Biochemist: The target is a thiol-disulfide isomerase from Bacteroidota.

Target sequence: MKVLLIALSCLWTFTTPVWETDFEKARQTAVNNHHLILLNFSGSDWCGPCIRLKNEFFNNTAFLTFADQQLVLLNADFPRSKKNQLSKEQQKRNDSLADKYNPEGHFPYTLLLDENGKVLKTWEGIPNTTPEGFVDQLKNTFHATGK

Starting binder: QPRYSPEEREFLRRMFFELLRNPREEDPEEIFREGKREYREFRRRHGLSPRGALSEEQLRRRFGSREVIDRYLEYQDAGKTISVLEFLDLVLQ

Co-folded model of the target and the binder:
Amino acid sequence: MKVLLIALSCLWTFTTPVWETDFEKARQTAVNNHHLILLNFSGSDWCGPCIRLKNEFFNNTAFLTFADQQLVLLNADFPRSKKNQLSKEQQKRNDSLADKYNPEGHFPYTLLLDENGKVLKTWEGIPNTTPEGFVDQLKNTFHATGK
Amino acid sequence: QPRYSPEEREFLRRMFFELLRNPREEDPEEIFREGKREYREFRRRHGLSPRGALSEEQLRRRFGSREVIDRYLEYQDAGKTISVLEFLDLVLQ
């Protein structure tokens, strides 16, 4: 019983962040919490660099710590497999986001937005830096907004 | 110098996204036929001149075969930083 309680408290420190899929919900959360929005366009079941970005950067402890405090995470996914198909409503939302934020069709494509949807910074592909260096870029952009 | 108008680029990207994510469309000819219909409707809706339209052959080269998707996926697996629109321009060469 005591060993189980210690293990549970250790697991509690490794929370999986919630990625929103609705821009208006993400924007409202960002307004309410004084957060920025990190928008990622991904092909979760076909895009190798997208999978590497998630595993190496978005699952990194420094990123998760910063995101929990300062970001609303927004995912626009474009899966191919039949078992991973999104609802038609979600497909329309992702298409509308791409019309505005990813008109060239980059995968992966990552944007940092303010709470009004203004683009503050973009990354095409895997950031050419370490995961910690990527977090430093996020922090620097966050401080420039005066938040 | 852009090869396509902003409206045409939006259509081409959206059409390619449909090719990427529609597993129910296993027949390339069905995908092409639907894409051709949507392209004609898009141009009519935007009042675009028939003179600037992509030919059926040009549309078929972009959207009429699984090879286009397979080549794009190969570029992605190689880690190349190529957008969908840049890739489509490459395929026409």

Structural biologist: All structures and binding effects here are computed, not measured.

Biochemist: The first round is R13K+F17G+S83Q. Binder Arg13 forms a salt bridge with target Asp99, Phe17 rests on target Phe78 and Phe107, and Ser83 hydrogen-bonds to target Glu104's backbone. Is this binder stickier?

Structural biologist: No, it is predicted to be far less sticky, with no reliable pose. Glycine removes the aromatic ring and may loosen the first helix.

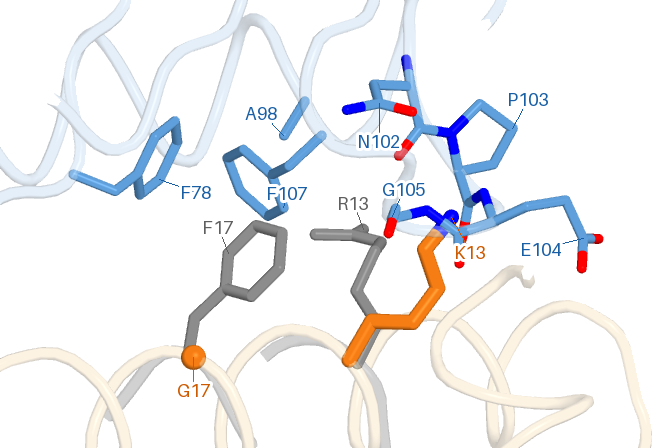
R13K and F17G, overlaid on the earlier pose near target Phe78 and Phe107, with old side chains gray, new ones orange and target residues blue. Dashes in these pictures mark polar contacts in a single prediction; the text counts only contacts that most of the models share.

Biochemist: In R13Q+R14Q+F17A+L20I, both arginines start paired with target Asp99, Phe17 with the phenylalanines, and Leu20 with target Trp46 and Arg80. Does binding change?

Structural biologist: Yes, predicted binding weakens greatly, and the placement is uncertain. Losing two positive charges and a ring probably costs both electrostatic attraction and packing.

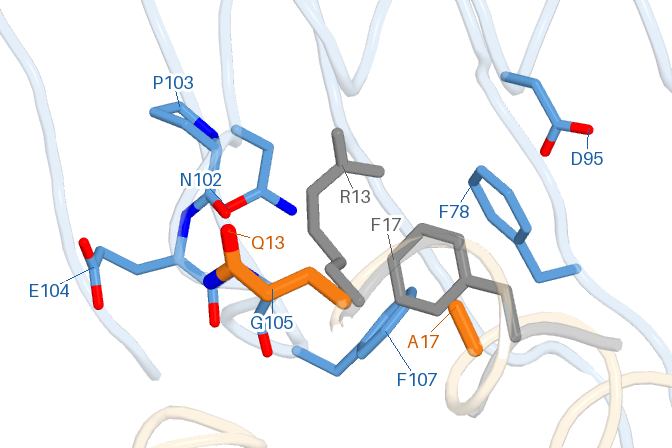
R13Q and F17A, overlaid on the earlier pose near target Phe78, Gly105 and Phe107.

Biochemist: Binder Leu19 grazes target Arg80, Arg21 pairs with target Asp95, and Val84 bonds backbone to backbone with target Glu104 and Gly105. How does L19F+R21K+V84W affect complex formation?

Structural biologist: It is predicted to be strongly disfavoured, without a clear pose. Tryptophan may crowd the backbone pairing, and lysine has less reach than arginine.

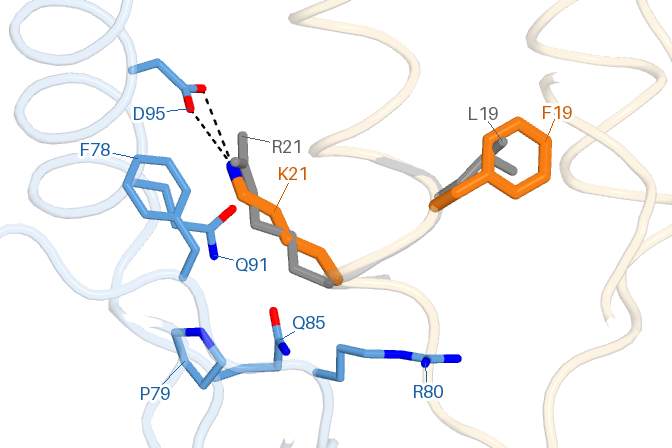
R21K and L19F near target Arg80, Gln91 and Asp95.

Biochemist: Could L20A+Q76H+V84W weaken the interaction? Binder Leu20 and Gln76 both touch target Trp46, and Val84 lies against target Gly105.

Structural biologist: Yes, severely, in the prediction. No dependable complex emerges. Tryptophan at 84 is again suspect, though alanine also offers Trp46 less cover.

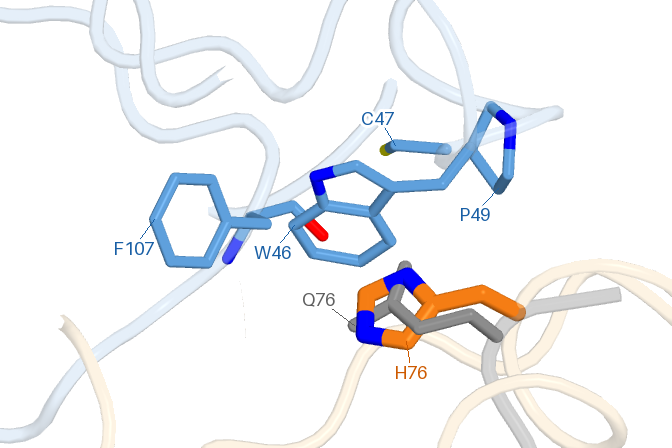
Q76H near target Trp46, Pro49 and Phe107.

Biochemist: Binder Glu18 and Arg21 sit near target Asp95, Pro23 skims target Arg80, and Tyr72 leans on target Trp46. What does E18Y+R21K+P23S+Y72N do?

Structural biologist: Decline, predicted to be steep, with no settled pose. Removing the negative charge near Asp95 might help, but shortening Arg21 and losing Tyr72's ring could outweigh that.

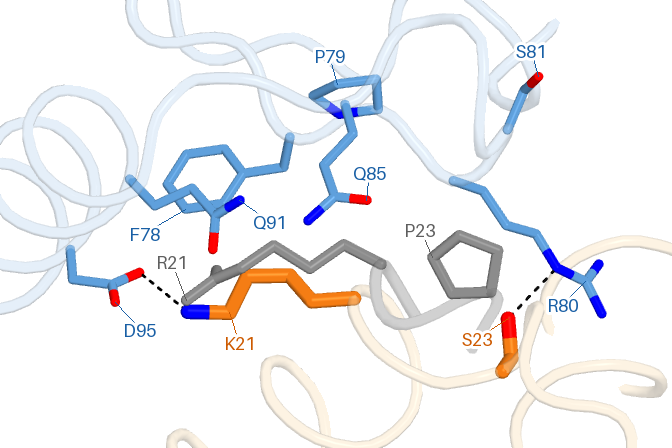
R21K and P23S near target Arg80, Gln91 and Asp95.

Biochemist: R21L+Y72Q+V84T replaces binder residues touching target Asp95, Trp46 and Gly105, respectively. Should it bind worse than the best design so far?

Structural biologist: Yes, it is expected to bind far worse, and its position is unresolved. Leucine cannot form a salt bridge, and the other mutations make nonpolar packing surfaces more polar.

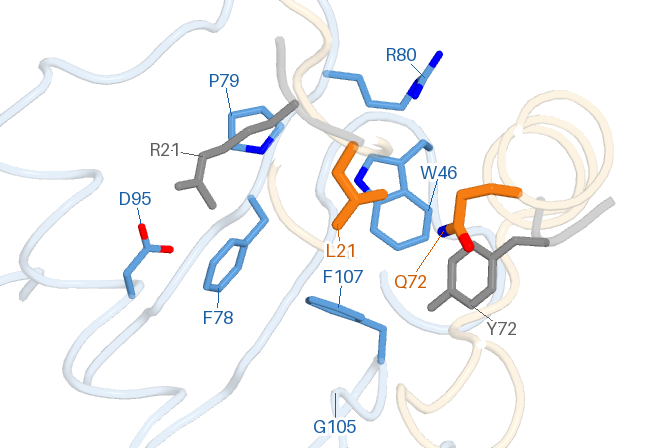
R21L and Y72Q, overlaid on the earlier pose near target Trp46 and Asp95.

Biochemist: Binder Glu10 lies against target Asp99, while Asn22 and Glu74 have no steady partners. Does E10V+N22S+E74Q make it stickier?

Structural biologist: Yes, it is predicted to be stickier, and all three mutations carry forward. Val10 still touches Asp99, while Ser22 and Gln74 make no lasting contact. Relief of repulsion between two acids is a plausible reason, though E10V is not tested alone.

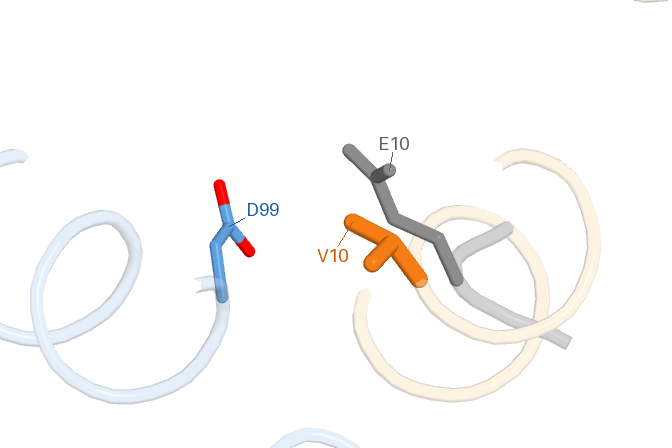
E10V beside target Asp99.

Biochemist: Does R21K+Q76G+S83Y+L85F do anything to binding? Binder Arg21 holds target Asp95, Gln76 touches target Trp46, and Ser83 and Leu85 bond to target Glu104's backbone.

Structural biologist: Yes, it sharply weakens modelled binding, and the binder shifts. Tyr83 gains a hydrogen bond to target Glu124, and Phe85 covers target Pro103 through Gly105. But both backbone bonds go, Gly76 loses Trp46, and the salt bridges from binder positions 9 and 21 disappear. The new contacts apparently cannot compensate.

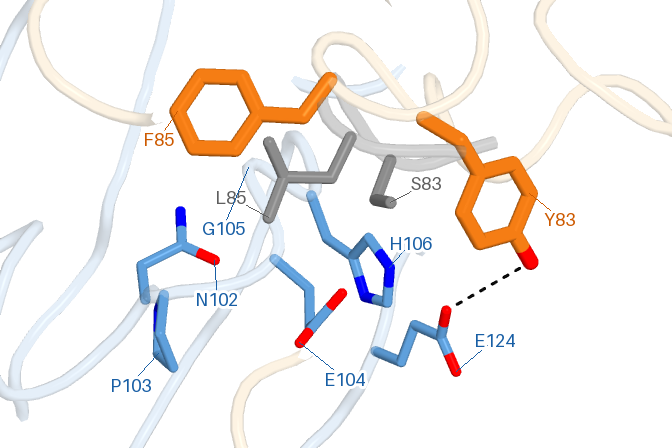
S83Y and L85F near target Glu104, His106 and Glu124.

Biochemist: Binder Arg14 pairs with target Asp99, Phe17 meets the phenylalanines, Ile69 brushes target Arg80, and Leu85 contacts target Glu104. What do you predict for R14W+F17V+I69K+L85V?

Structural biologist: Complex formation is predicted to be disfavoured. Both valines keep their partners, but Trp14 trades the salt bridge for a hydrogen bond to target Asp95, and Lys69 puts positive charge beside Arg80. Poorer charge matching and less bulk at 17 may both contribute.

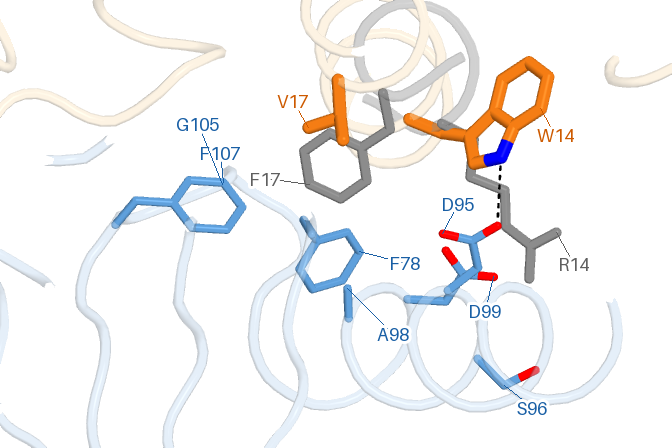
F17V and R14W near target Phe78, Asp95, Asp99 and Phe107.

Biochemist: Could R21H+I69K+Y72G weaken things? Those binder positions currently meet target Asp95, Arg80 and Trp46, respectively.

Structural biologist: Yes, a large loss is predicted, with no trustworthy pose. Histidine is short and mostly neutral, so probably a poor partner for Asp95, and glycine offers Trp46 no side chain.

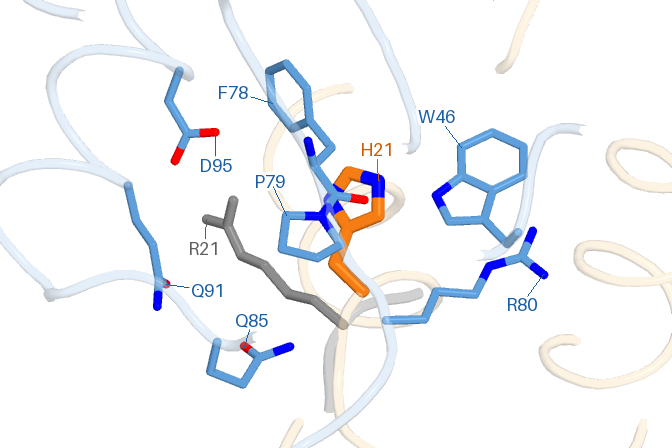
R21H near target Gln85, Gln91 and Asp95.

Biochemist: Binder Arg13 pairs with target Asp99, Ile69 lightly contacts target Arg80, and Ser83 fits against target Glu104 and His106. A verdict on R13Y+I69W+S83T?

Structural biologist: Decline, and a large one by prediction. The arrangement is uncertain, but lost charge and added bulk are plausible causes.

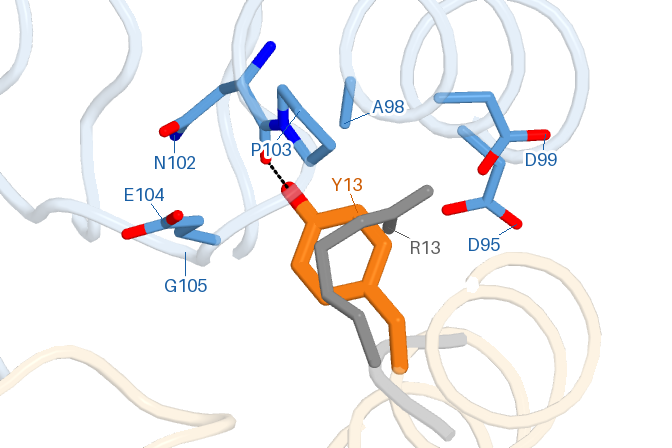
R13Y near target Ala98, Asp99 and Pro103.

Biochemist: Should R13L+S83H+V84N bind worse than the best design so far? All three original residues hydrogen-bond to the target loop spanning Pro103 to Gly105.

Structural biologist: Yes, far worse in the model, with no convincing placement. Leucine has no side-chain hydrogen-bond donors, and the other two may disturb the close fit against that loop.

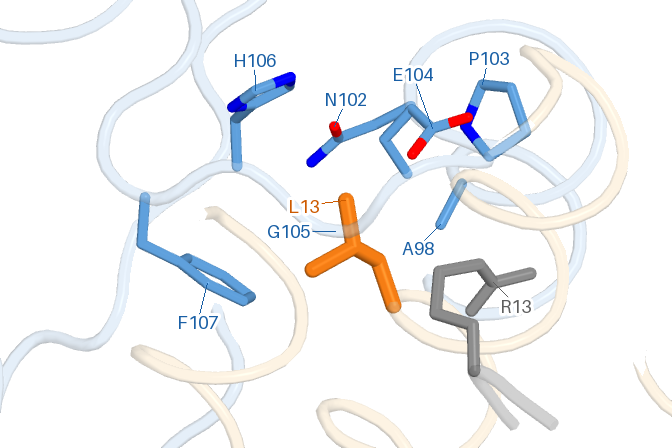
R13L, overlaid on the earlier pose near target Ala98, Pro103 and Gly105.

Biochemist: Is R13L+L20E+S83L stickier? Binder Arg13 and Ser83 contact that same loop, and Leu20 rests on target Trp46.

Structural biologist: No, predicted binding is much weaker, and no pose is secure. The mutations remove polar side-chain bonds while putting a charge against an aromatic surface, likely a mismatch in both places.

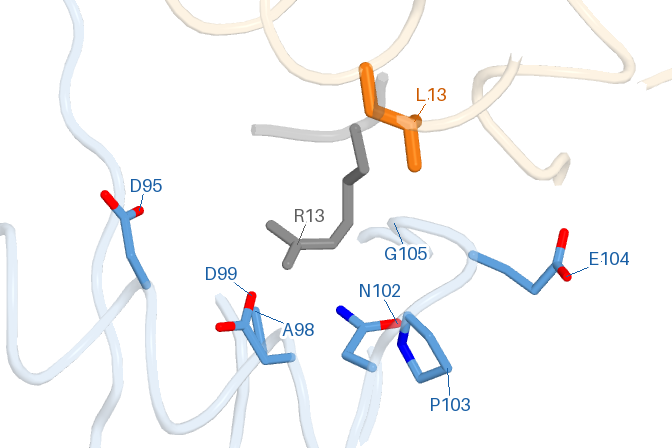
R13L, overlaid on the earlier pose near target Asp99 and Pro103.

Biochemist: Does R13Y+L73F+Q76L affect binding? Binder Arg13 pairs with target Asp99, while Leu73 and Gln76 flank target Trp46.

Structural biologist: Yes, it is predicted to weaken it greatly. Phe73 keeps its partners and Leu76 adds target Pro49. Tyr13 touches target Glu104 and Gly105 but loses the salt bridge and the bond to target Pro103, which seems the likeliest cost.

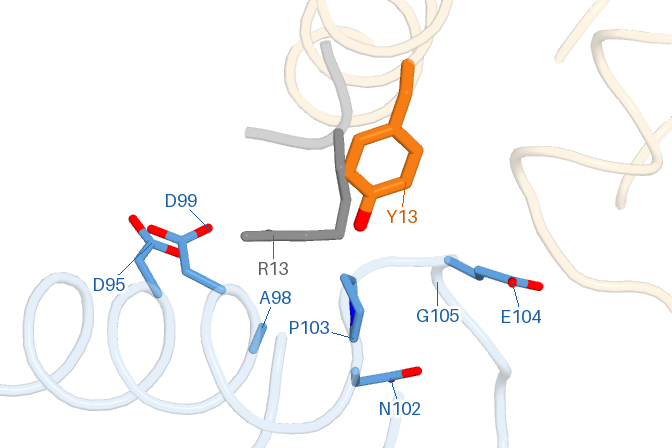
R13Y near target Asp99, Glu104 and Gly105.

Biochemist: What about complex formation with R13Y+E18K+L20R? Binder Arg13 holds target Asp99, Glu18 now has no steady partner, and Leu20 touches target Trp46.

Structural biologist: It is predicted to be heavily disfavoured, with the pose in doubt. Positive charge elsewhere apparently cannot replace Arg13, and Arg20 may suit Trp46 less well than leucine.

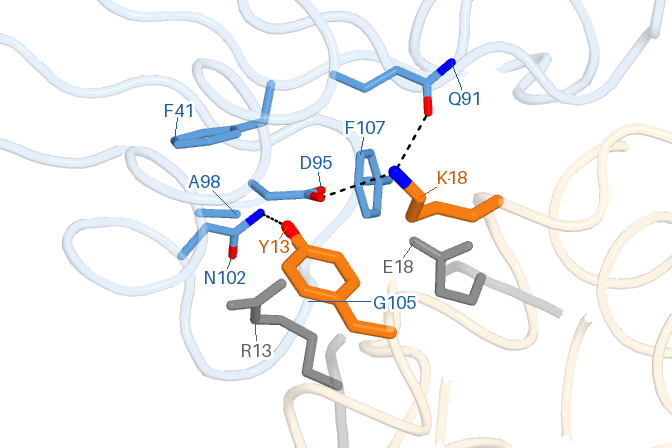
R13Y and E18K near target Gln91, Asp95 and Gly105.

Biochemist: Could L20F+Y72G+V84A weaken the interaction? Binder Leu20 and Tyr72 contact target Trp46, and Val84 contacts target Gly105.

Structural biologist: Yes, drastically, by prediction, leaving no firm pose. Two side chains shrink, and a new ring at 20 seems unable to restore the packing.

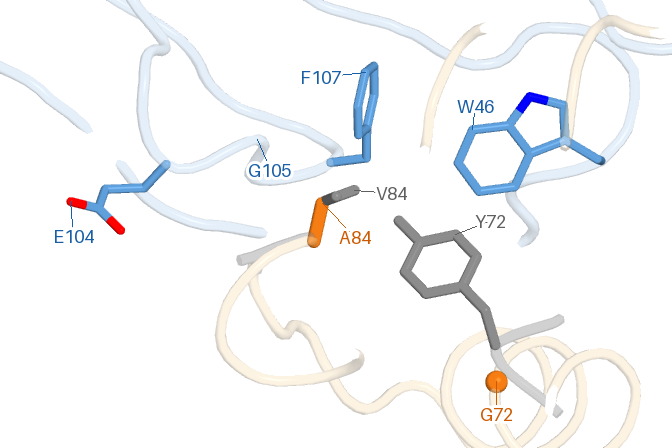
V84A and Y72G near target Trp46, Gly105 and Phe107.

Biochemist: Binder Arg24 sits near target Arg80, Leu73 touches target Trp46 and Arg80, Tyr75 has no steady partner, and Gln76 touches Trp46. A verdict on R24D+L73R+Y75L+Q76L?

Structural biologist: Improvement, as predicted binding goes, so all four carry forward. Leu76 packs against Trp46 and target Pro49, while Asp24 and Leu75 make no steady contact. Arg73 keeps Trp46, though it brings its own positive charge near Arg80. Binder Asp70 now pairs with Arg80, Ile69 packs against it, and Tyr72 bonds to target Gly105's backbone. Those gains may explain the result, but no single mutation earns the credit, and Q76L also appeared in a much poorer variant.

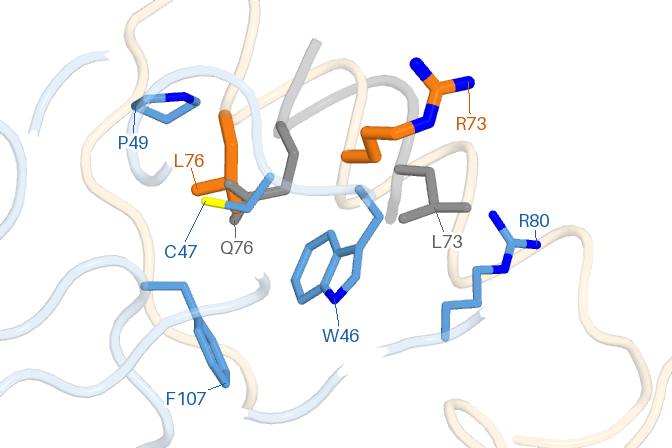
Q76L and L73R near target Trp46, Pro49 and Arg80.

Biochemist: Should R13Y+Y72E+R73K bind worse than the best design so far? Binder Arg13 pairs with target Asp99, and Tyr72 and Arg73 lie against target Trp46.

Structural biologist: Yes, it is expected to be far worse, with no credible pose. It probably suffers from losing both the salt bridge and the aromatic packing.

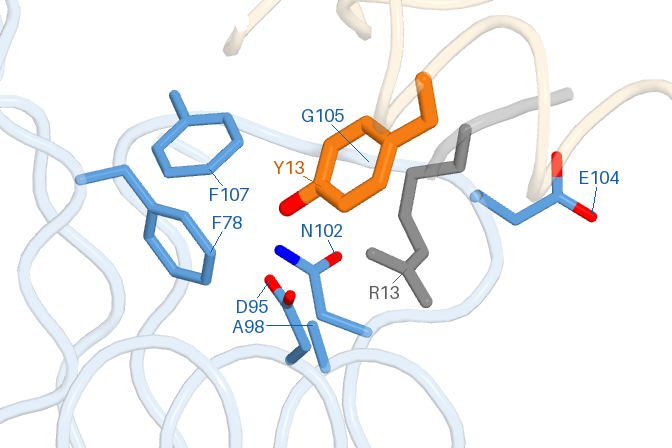
R13Y near target Ala98, Glu104 and Gly105.

Biochemist: Which design is best overall?

Structural biologist: The one carrying E10V+N22S+R24D+L73R+E74Q+Y75L+Q76L, which has a confidently modelled interface and is predicted to bind better than the start.

Final binder: QPRYSPEERVFLRRMFFELLRSPDEEDPEEIFREGKREYREFRRRHGLSPRGALSEEQLRRRFGSREVIDRYRQLLDAGKTISVLEFLDLVLQ

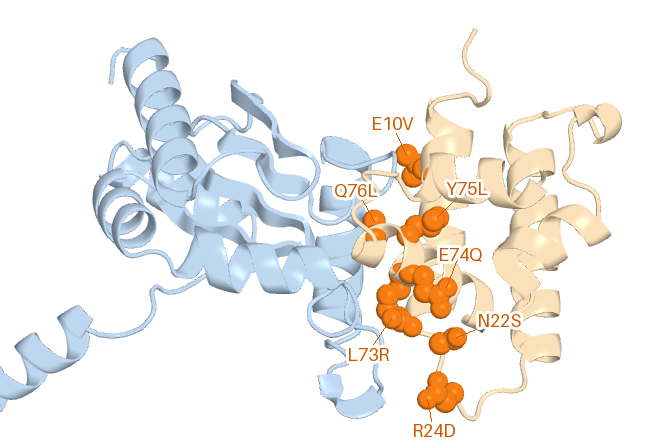
The whole final complex, with the target pale blue, the binder pale orange and side chains that differ from the start as orange spheres.

Biochemist: What does this target want from a binder?

Structural biologist: Since mutations always come in groups, each preference is an inference. The predictions favor arginines at binder positions 9, 13, 14 and 21, facing target Glu104, Asp99 and Asp95, with a neutral residue at 10. They favor Phe17 against target Phe78 and Phe107, and Leu20 and Tyr72 around target Trp46, where leucine also fits at 76. Binder Ile69 and Asp70 complement target Arg80, while Ser83, Val84 and Leu85 fit the target loop around Glu104, the last two through backbone hydrogen bonds.

They argue against replacing Arg13 or Arg21, even with lysine, and against shrinking Phe17 or Tyr72. Also best avoided are charge at 20, lysine at 69, larger residues at 83, and swapping Val84 for something bulkier, smaller or more polar.